Student: What surface does the binder cover on gas vesicle protein K from Halobacteria? These are the sequences.

Target: MELTVDDENDIQSGLTSLVVTVVELLVEALEREAVRRMESGDLSNEEIERLGQQLHRLELELERLKTEQQIEDDVDSFRGQLDDIIDDALRNIVDEEGVG

Starting binder: DERERLKEALKELKSILEKLAEKHPDNPKIRRVLELLAELAKVVLTLLDEDDDIDVDEVVPEVIEIVVEALYYVFGDRDEKRFAEFARRLFQ

Predicted complex (target, then binder):
Amino acid sequence: MELTVDDENDIQSGLTSLVVTVVELLVEALEREAVRRMESGDLSNEEIERLGQQLHRLELELERLKTEQQIEDDVDSFRGQLDDIIDDALRNIVDEEGVG
Amino acid sequence: DERERLKEALKELKSILEKLAEKHPDNPKIRRVLELLAELAKVVLTLLDEDDDIDVDEVVPEVIEIVVEALYYVFGDRDEKRFAEFARRLFQ
């Protein structure tokens, strides 16, 4: 019972949540890079507007997907876990070397 | 320095996703999704390495294409119409 249909649904929900979580994190990275290039003058106003529309559209579709799949809490949990893992890894590379 | 931390975070994310993909050899769907997510991290990381050959304008559509492919492996073969509409909205 718990390992047949529930396992398949759990796997699909988990993968969807993981995809959304990773994509949201990467969209944040892309937005930060776009802002940095805008501030440096490396992007025209037209490029900035188009990129902003594309990234916003992706964000809206991810929100729609999270609502349709009812995975908002799972995505929030995965994001926290991923943030913790990445922060621990970065602390070992930077903080343990640099703090000393 | 914040940018360098972001680059290292993306390298670690890519490594995590690659290792997770290797842990699921019996499920090609899971492995493919994880490999696509690792590729996505690499695409973003390449942009952050200040490779002037890579246009932000071209990277975002590539990101969207990889996202669409990953989601196809998650649920697209079970609901191709919804998947097609999702992809169409992203490229509009």

Tutor: The 92-residue minibinder lays four helices against a mostly helical surface. Its hydrophobic middle includes the target's Leu15, Val19, Val22 and Leu26, and around it lie charged target residues such as Arg32, Glu33, Arg37 and Glu61. All structures and outcomes here are predictions, with no measured affinities behind them.

Student: With the starting binder as the template, what do L6S, V33A and F75N do together?

Tutor: The predicted stability of the complex stays about the same, so we keep the template. Binder residue 6 leaves the target's Ala29, residue 33 leaves Leu15, and residue 75 trades packing against Leu65 for glancing contact with Thr16 and Gln69. The contacts don't explain why these losses cost so little.

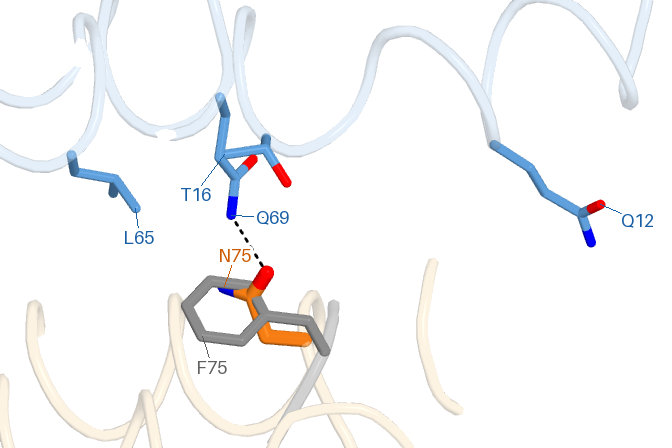
F75N near the target's Gln12, Thr16, Leu65 and Gln69, with the old side chain gray, the new one orange and target residues blue. Each close-up shows one of several predicted models, with close polar atoms joined by dashes; the text goes by what most predictions agree on, which may be fewer bonds.

Student: What about D51G, in a binder loop?

Tutor: It is predicted to be neutral. Asp51 has no steady target contact, whereas Gly51 makes a backbone hydrogen bond to the target's Arg37. The binder's Leu47 loses its own bond to that arginine, so this looks like an exchange.

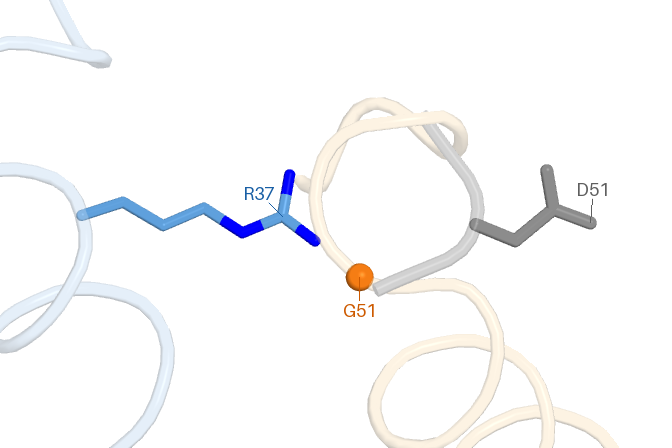
D51G beside the target's Arg37.

Student: And E8H with L40I?

Tutor: Again, the prediction hardly moves. The binder's His8 rests against the target's Ala89, Leu90 and Ile93, more contact than the glutamate makes, but without evident benefit. Ile40 simply takes over the leucine's hydrophobic contact with the target's Leu26.

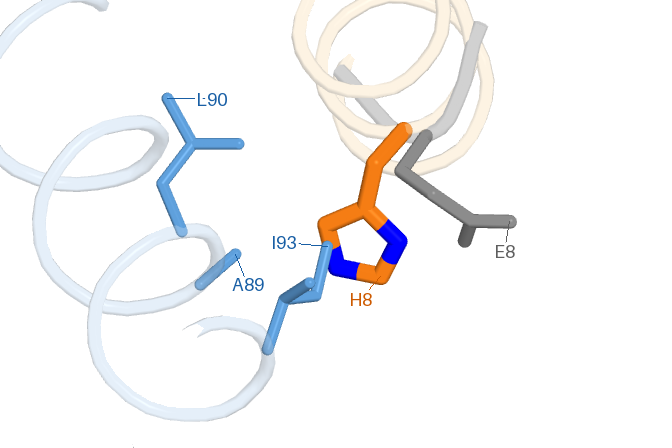
E8H with the target's Ala89, Leu90 and Ile93.

Student: How does the mutant with L48V and D49E fare?

Tutor: It is predicted to stabilize the complex and becomes the template. Binder residue 48 lies against the target's Glu33 before and after, and residue 49 has no steady contact either way. Elsewhere, the binder's Glu8, Glu12 and Leu34 gain packing on Leu90, Ile86 and Leu18, respectively. The helices may settle better, but neither substitution can be credited alone.

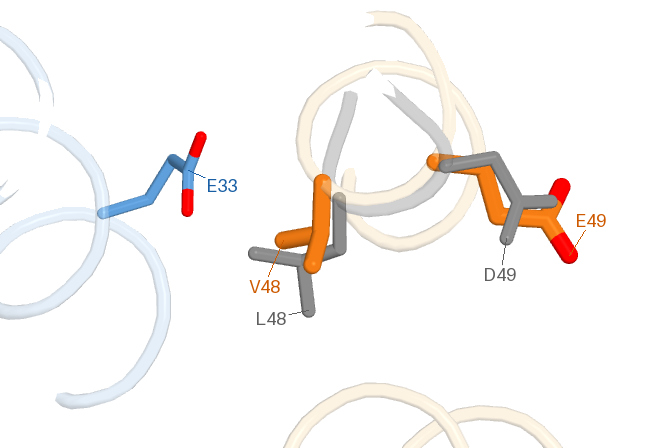
L48V and D49E near the target's Glu33.

Student: What happens with V33F?

Tutor: This is predicted to destabilize the complex severely. The ring keeps the valine's contact with the target's Leu15 and reaches Val19, but along the same binder helix, Leu34 loses Leu18, Leu37 loses Val22 and Ala41 loses Leu26. The extra bulk probably props the helix away from the surface.

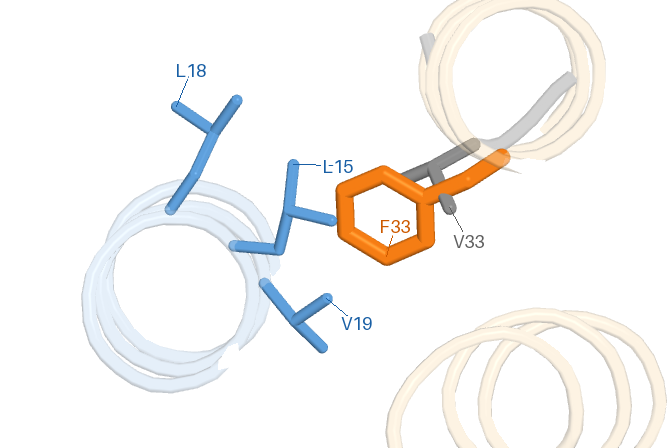
V33F among the target's Leu15, Leu18 and Val19.

Student: What does D57E do?

Tutor: It leaves predicted stability essentially unchanged. Either acid forms a salt bridge with the target's Arg50. The longer glutamate also comes near the target's Glu47, a like charge, so its reach brings no clear advantage.

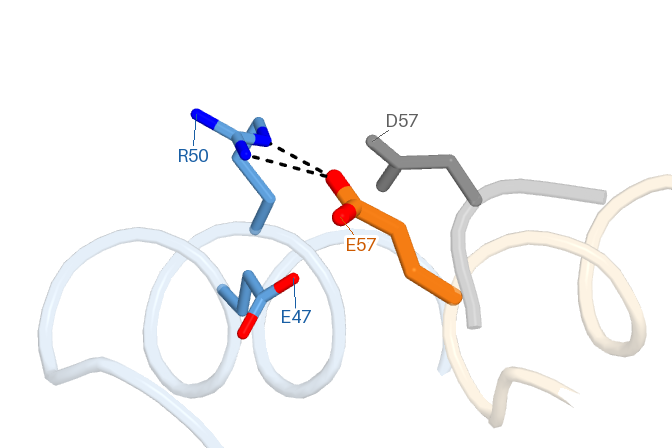
D57E with the target's Glu47 and Arg50.

Student: And A9G together with V74R?

Tutor: The pair is predicted to destabilize the complex greatly. Gly9 gives up the alanine's light contact with the target's Ile86 and Leu90. Where Val74 fits against the target's Gln12, Leu15 and Thr16, Arg74 adds hydrogen bonds to Gln12 and Thr16, but the pose shifts and the binder's first helix loses packing. Crowding by arginine or loosening of the helix by glycine could be responsible.

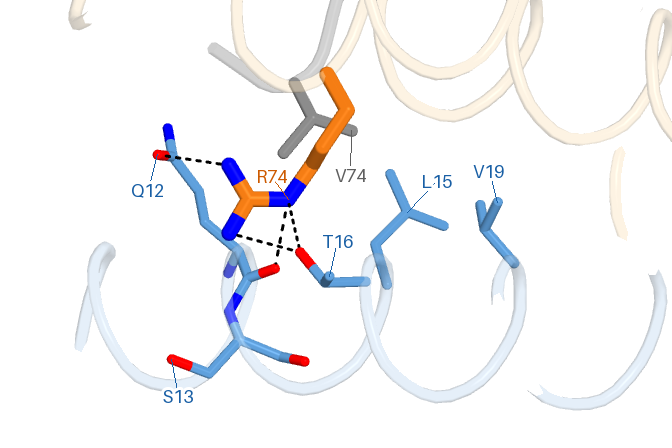
V74R near the target's Gln12, Leu15, Thr16 and Val19.

Student: What comes of E50D with V60T?

Tutor: No real change is predicted. Binder residue 50 goes from grazing the target's Arg37 to making a backbone hydrogen bond with it. Thr60, shaped like valine but more polar, keeps the target's Gln54 and loses Leu51. The gain and loss may offset each other.

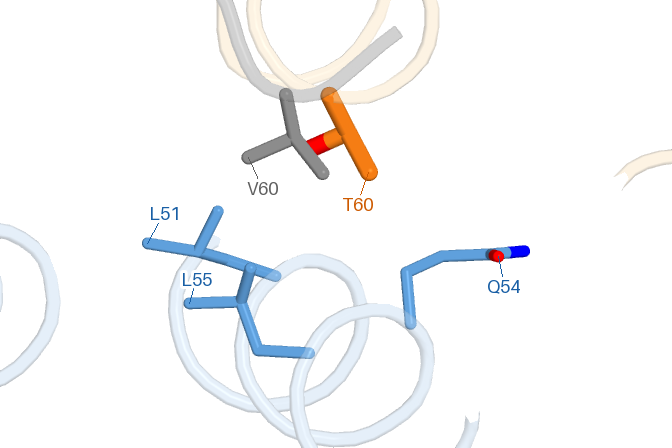
V60T with the target's Leu51, Gln54 and Leu55.

Student: How about L37F?

Tutor: The mutant is predicted to destabilize the complex sharply. The binder's Leu37 nestles among the target's Leu18, Val19 and Val22, and phenylalanine retains only Val22. Other contacts along that binder helix also go, suggesting that a flat, rigid ring cannot fit where branched leucine does.

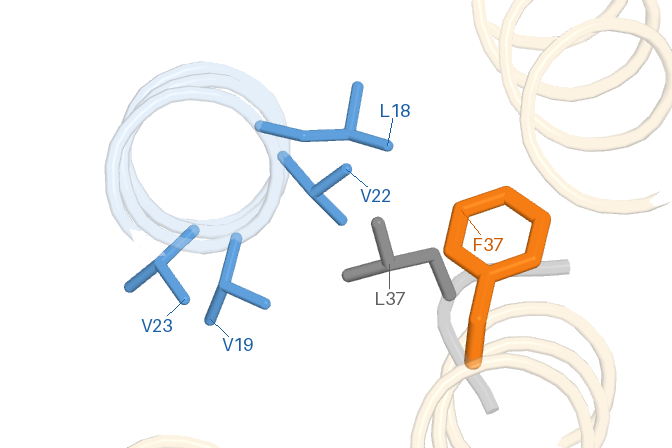
L37F among the target's Leu18, Val19, Val22 and Val23.

Student: What does V74A do?

Tutor: It is predicted to stabilize the complex, so it joins the template. Alanine keeps the target's Leu15 and releases Gln12 and Thr16, while the binder's Ala70 gains Val19 and Phe86 gains Leu62. Despite some losses elsewhere, a smaller side chain seems to let the helix sit closer, which also fits the possible crowding by arginine.

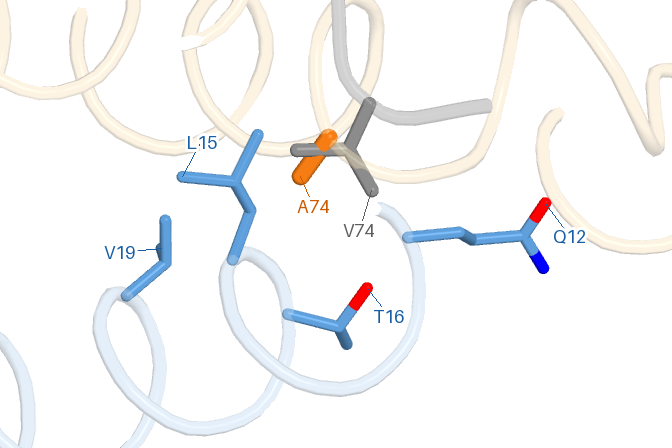
V74A with the target's Gln12, Leu15, Thr16 and Val19.

Student: And L17F?

Tutor: Predicted stability is much as before. The ring keeps the leucine's contact with the target's Val22 and adds Leu18, while the binder's Leu13 and Ala41 lose Leu26. There appears to be room here, but no net reward for filling it.

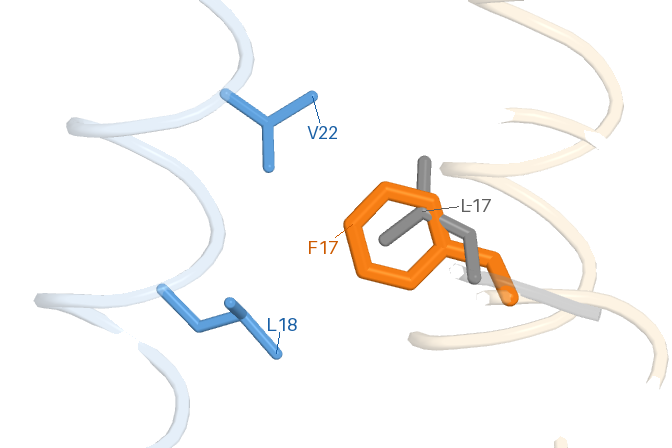
L17F beside the target's Leu18 and Val22.

Student: What about K29R with Q92R?

Tutor: Together they are predicted to make little difference. The binder's Arg29 lays its long side chain against the target's Leu15, as lysine does, and adds Ile11. Residue 92 loses its backbone hydrogen bond to the target's Arg57, perhaps cancelling that gain.

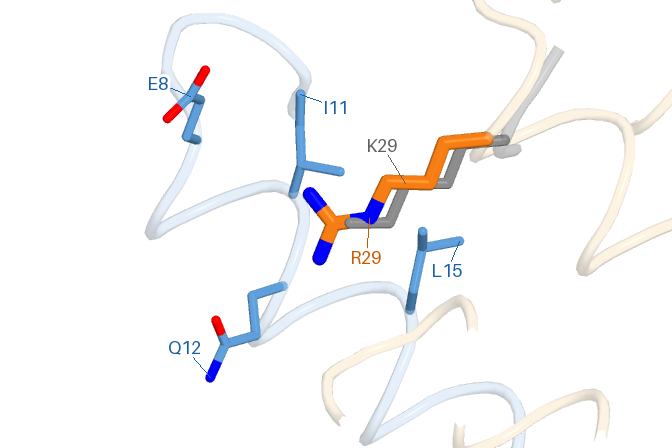
K29R near the target's Glu8, Ile11, Gln12 and Leu15.

Student: What is the outcome of A70Y?

Tutor: It is predicted to destabilize the complex drastically. The binder's Ala70 sits directly against the target's Val19, and tyrosine probably has no room there. The mutant cannot be placed reliably on the target, so its contacts are unknown.

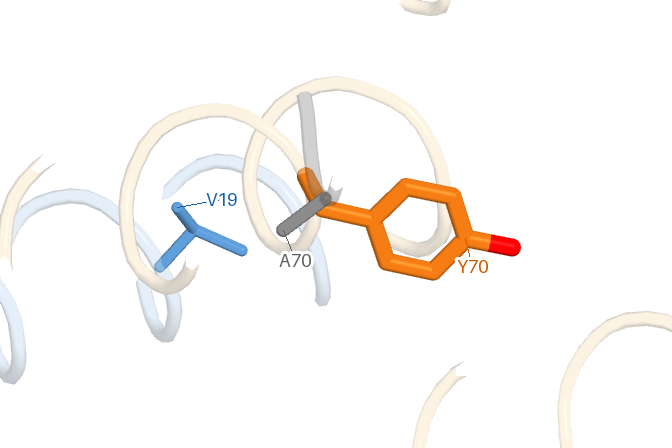
A70Y laid onto the earlier design's pose, beside the target's Val19.

Student: And I16L with L47M?

Tutor: The complex is predicted to be about as stable as before. Binder residue 16 loosens its contact with the target's Ile85. Flexible Met47 keeps the leucine's contact with Glu33 and its backbone bond to Arg37, and reaches Leu30 and Ala34. The following binder loop swaps hydrogen bonds to Arg37, apparently without net gain.

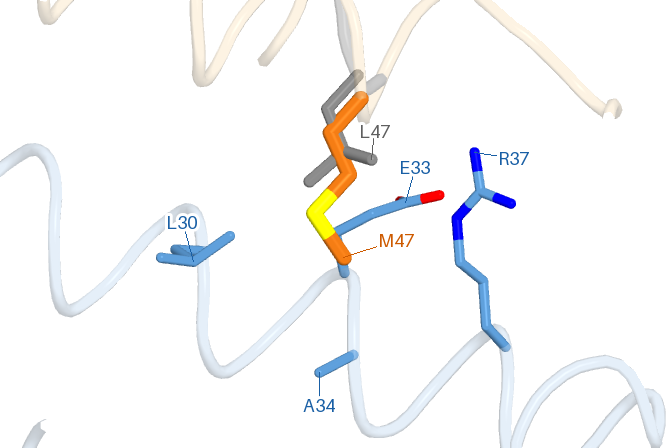
L47M with the target's Leu30, Glu33, Ala34 and Arg37.

Student: What happens with L6D, D57E and I64K combined?

Tutor: They are predicted to stabilize the complex, and all three enter the template. Binder residue 6 trades packing on the target's Ala29 for salt bridges with Arg32 and Arg36. Glu57 keeps the bridge to Arg50 and now packs against it too, while residue 64 only brushes Gln54 either way. Since D57E alone is neutral on an earlier template, Asp6 is a plausible contributor, but no mutant isolates it.

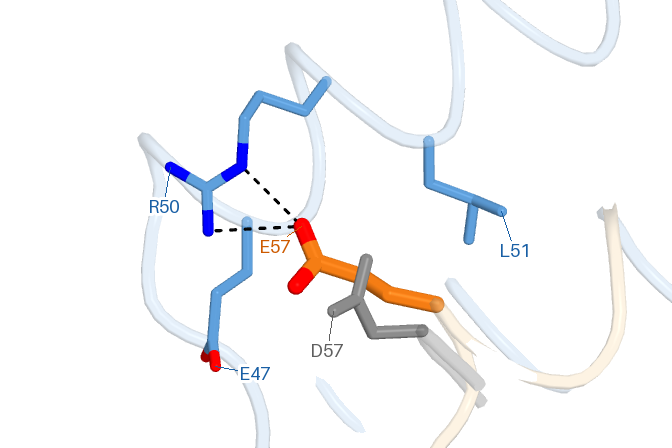
D57E with the target's Glu47, Arg50 and Leu51.

Student: What about A41G and V60P?

Tutor: A large destabilization of the complex is predicted. Binder residue 41 only grazes the target's Leu26 in either form, but Pro60 loses the valine's contacts with Leu51 and Gln54. Glycine adds flexibility and proline lacks a backbone hydrogen-bond donor, so either could disturb its helix.

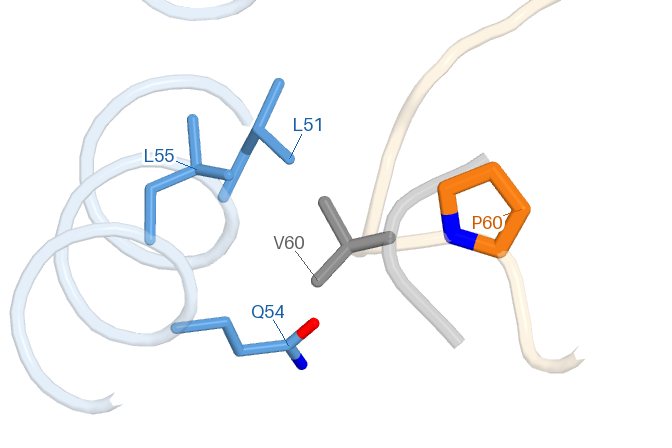
V60P near the target's Leu51, Gln54 and Leu55.

Student: How does F86E fare?

Tutor: It is predicted to destabilize the complex. The binder's Phe86 covers the target's Glu61, Leu62 and Leu65. Glutamate abandons that packing and puts negative charge near Glu61 and Glu68, and the binder's Leu90 loses Arg57 and Leu58. Lost hydrophobic contact and repulsion probably both matter.

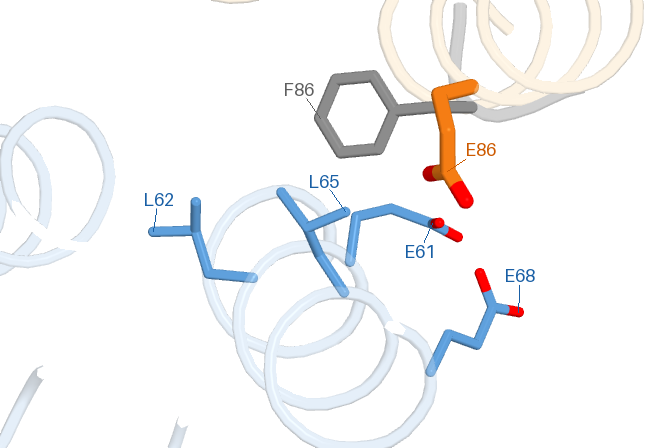
F86E with the target's Glu61, Leu62, Leu65 and Glu68.

Student: And I54L?

Tutor: It comes out neutral in the prediction. The binder's Ile54 makes a backbone hydrogen bond to the target's Arg37, whereas Leu54 packs against Ala34, Arg37 and Leu51. The binder's Leu47 and Val56 lose their packing on Arg37, so contact seems merely redistributed.

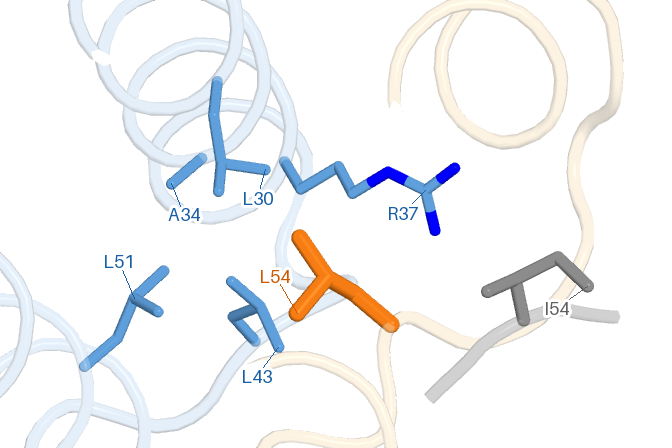
I54L, with the old binder laid onto the new pose, near the target's Leu30, Ala34, Arg37 and Leu51.

Student: What does V60T do alone?

Tutor: It has no appreciable predicted effect, and the template stands. Threonine again keeps the target's Gln54 and loses Leu51. That loss alone therefore seems affordable, which points toward helix disruption in the proline and glycine mutant.

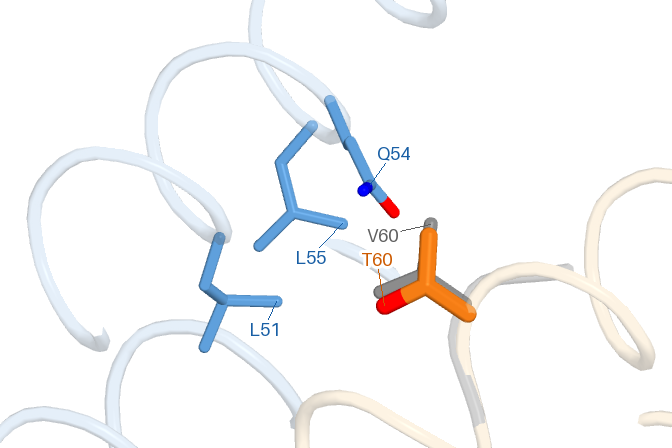
V60T beside the target's Leu51, Gln54 and Leu55.

Student: Which design is best overall?

Tutor: The template carrying L6D, L48V, D49E, D57E, I64K and V74A. It is predicted to form a far more stable complex than the starting binder, with a confidently modelled interface.

Final binder: DERERDKEALKELKSILEKLAEKHPDNPKIRRVLELLAELAKVVLTLVEEDDDIDVEEVVPEVKEIVVEALYYAFGDRDEKRFAEFARRLFQ

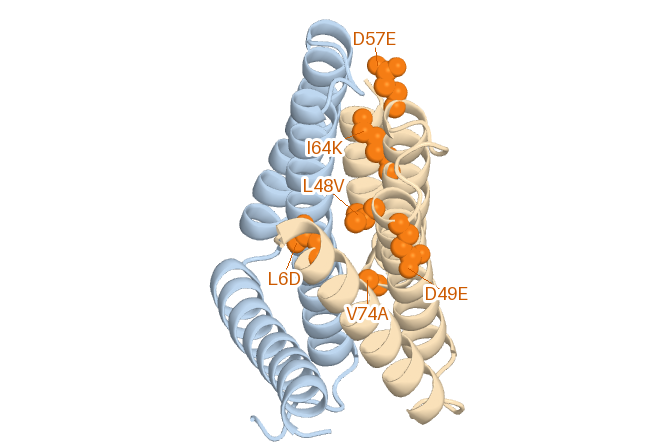
The whole final complex, with the target pale blue, the binder pale orange and side chains that differ from the start as orange spheres.

Student: So what does this target want from a binder?

Tutor: The predictions favor a close hydrophobic fit over added bulk. The binder's Leu37 suits the target's Leu18, Val19 and Val22, while residues 40 and 44 supply aliphatic cover for Leu26. Small side chains suit the approach to the target's Leu15 and Val19, with valine at binder position 33 and alanine at 70 and 74. The binder's Phe86 provides a large hydrophobic face for Leu62 and Leu65.

At the edges, the favored design places acids at binder positions 6 and 57, facing the target's Arg32, Arg36 and Arg50, though their separate benefit is unproven. The loop beside the target's Arg37 tolerates several arrangements, and binder positions 17 and 60 allow some variation.

The predictions argue against aromatic rings at binder positions 33, 37 and 70, and against an acid at 86. Less certainly, because these come in pairs, they disfavor arginine at 74 and glycine or proline within the binder's contacting helices.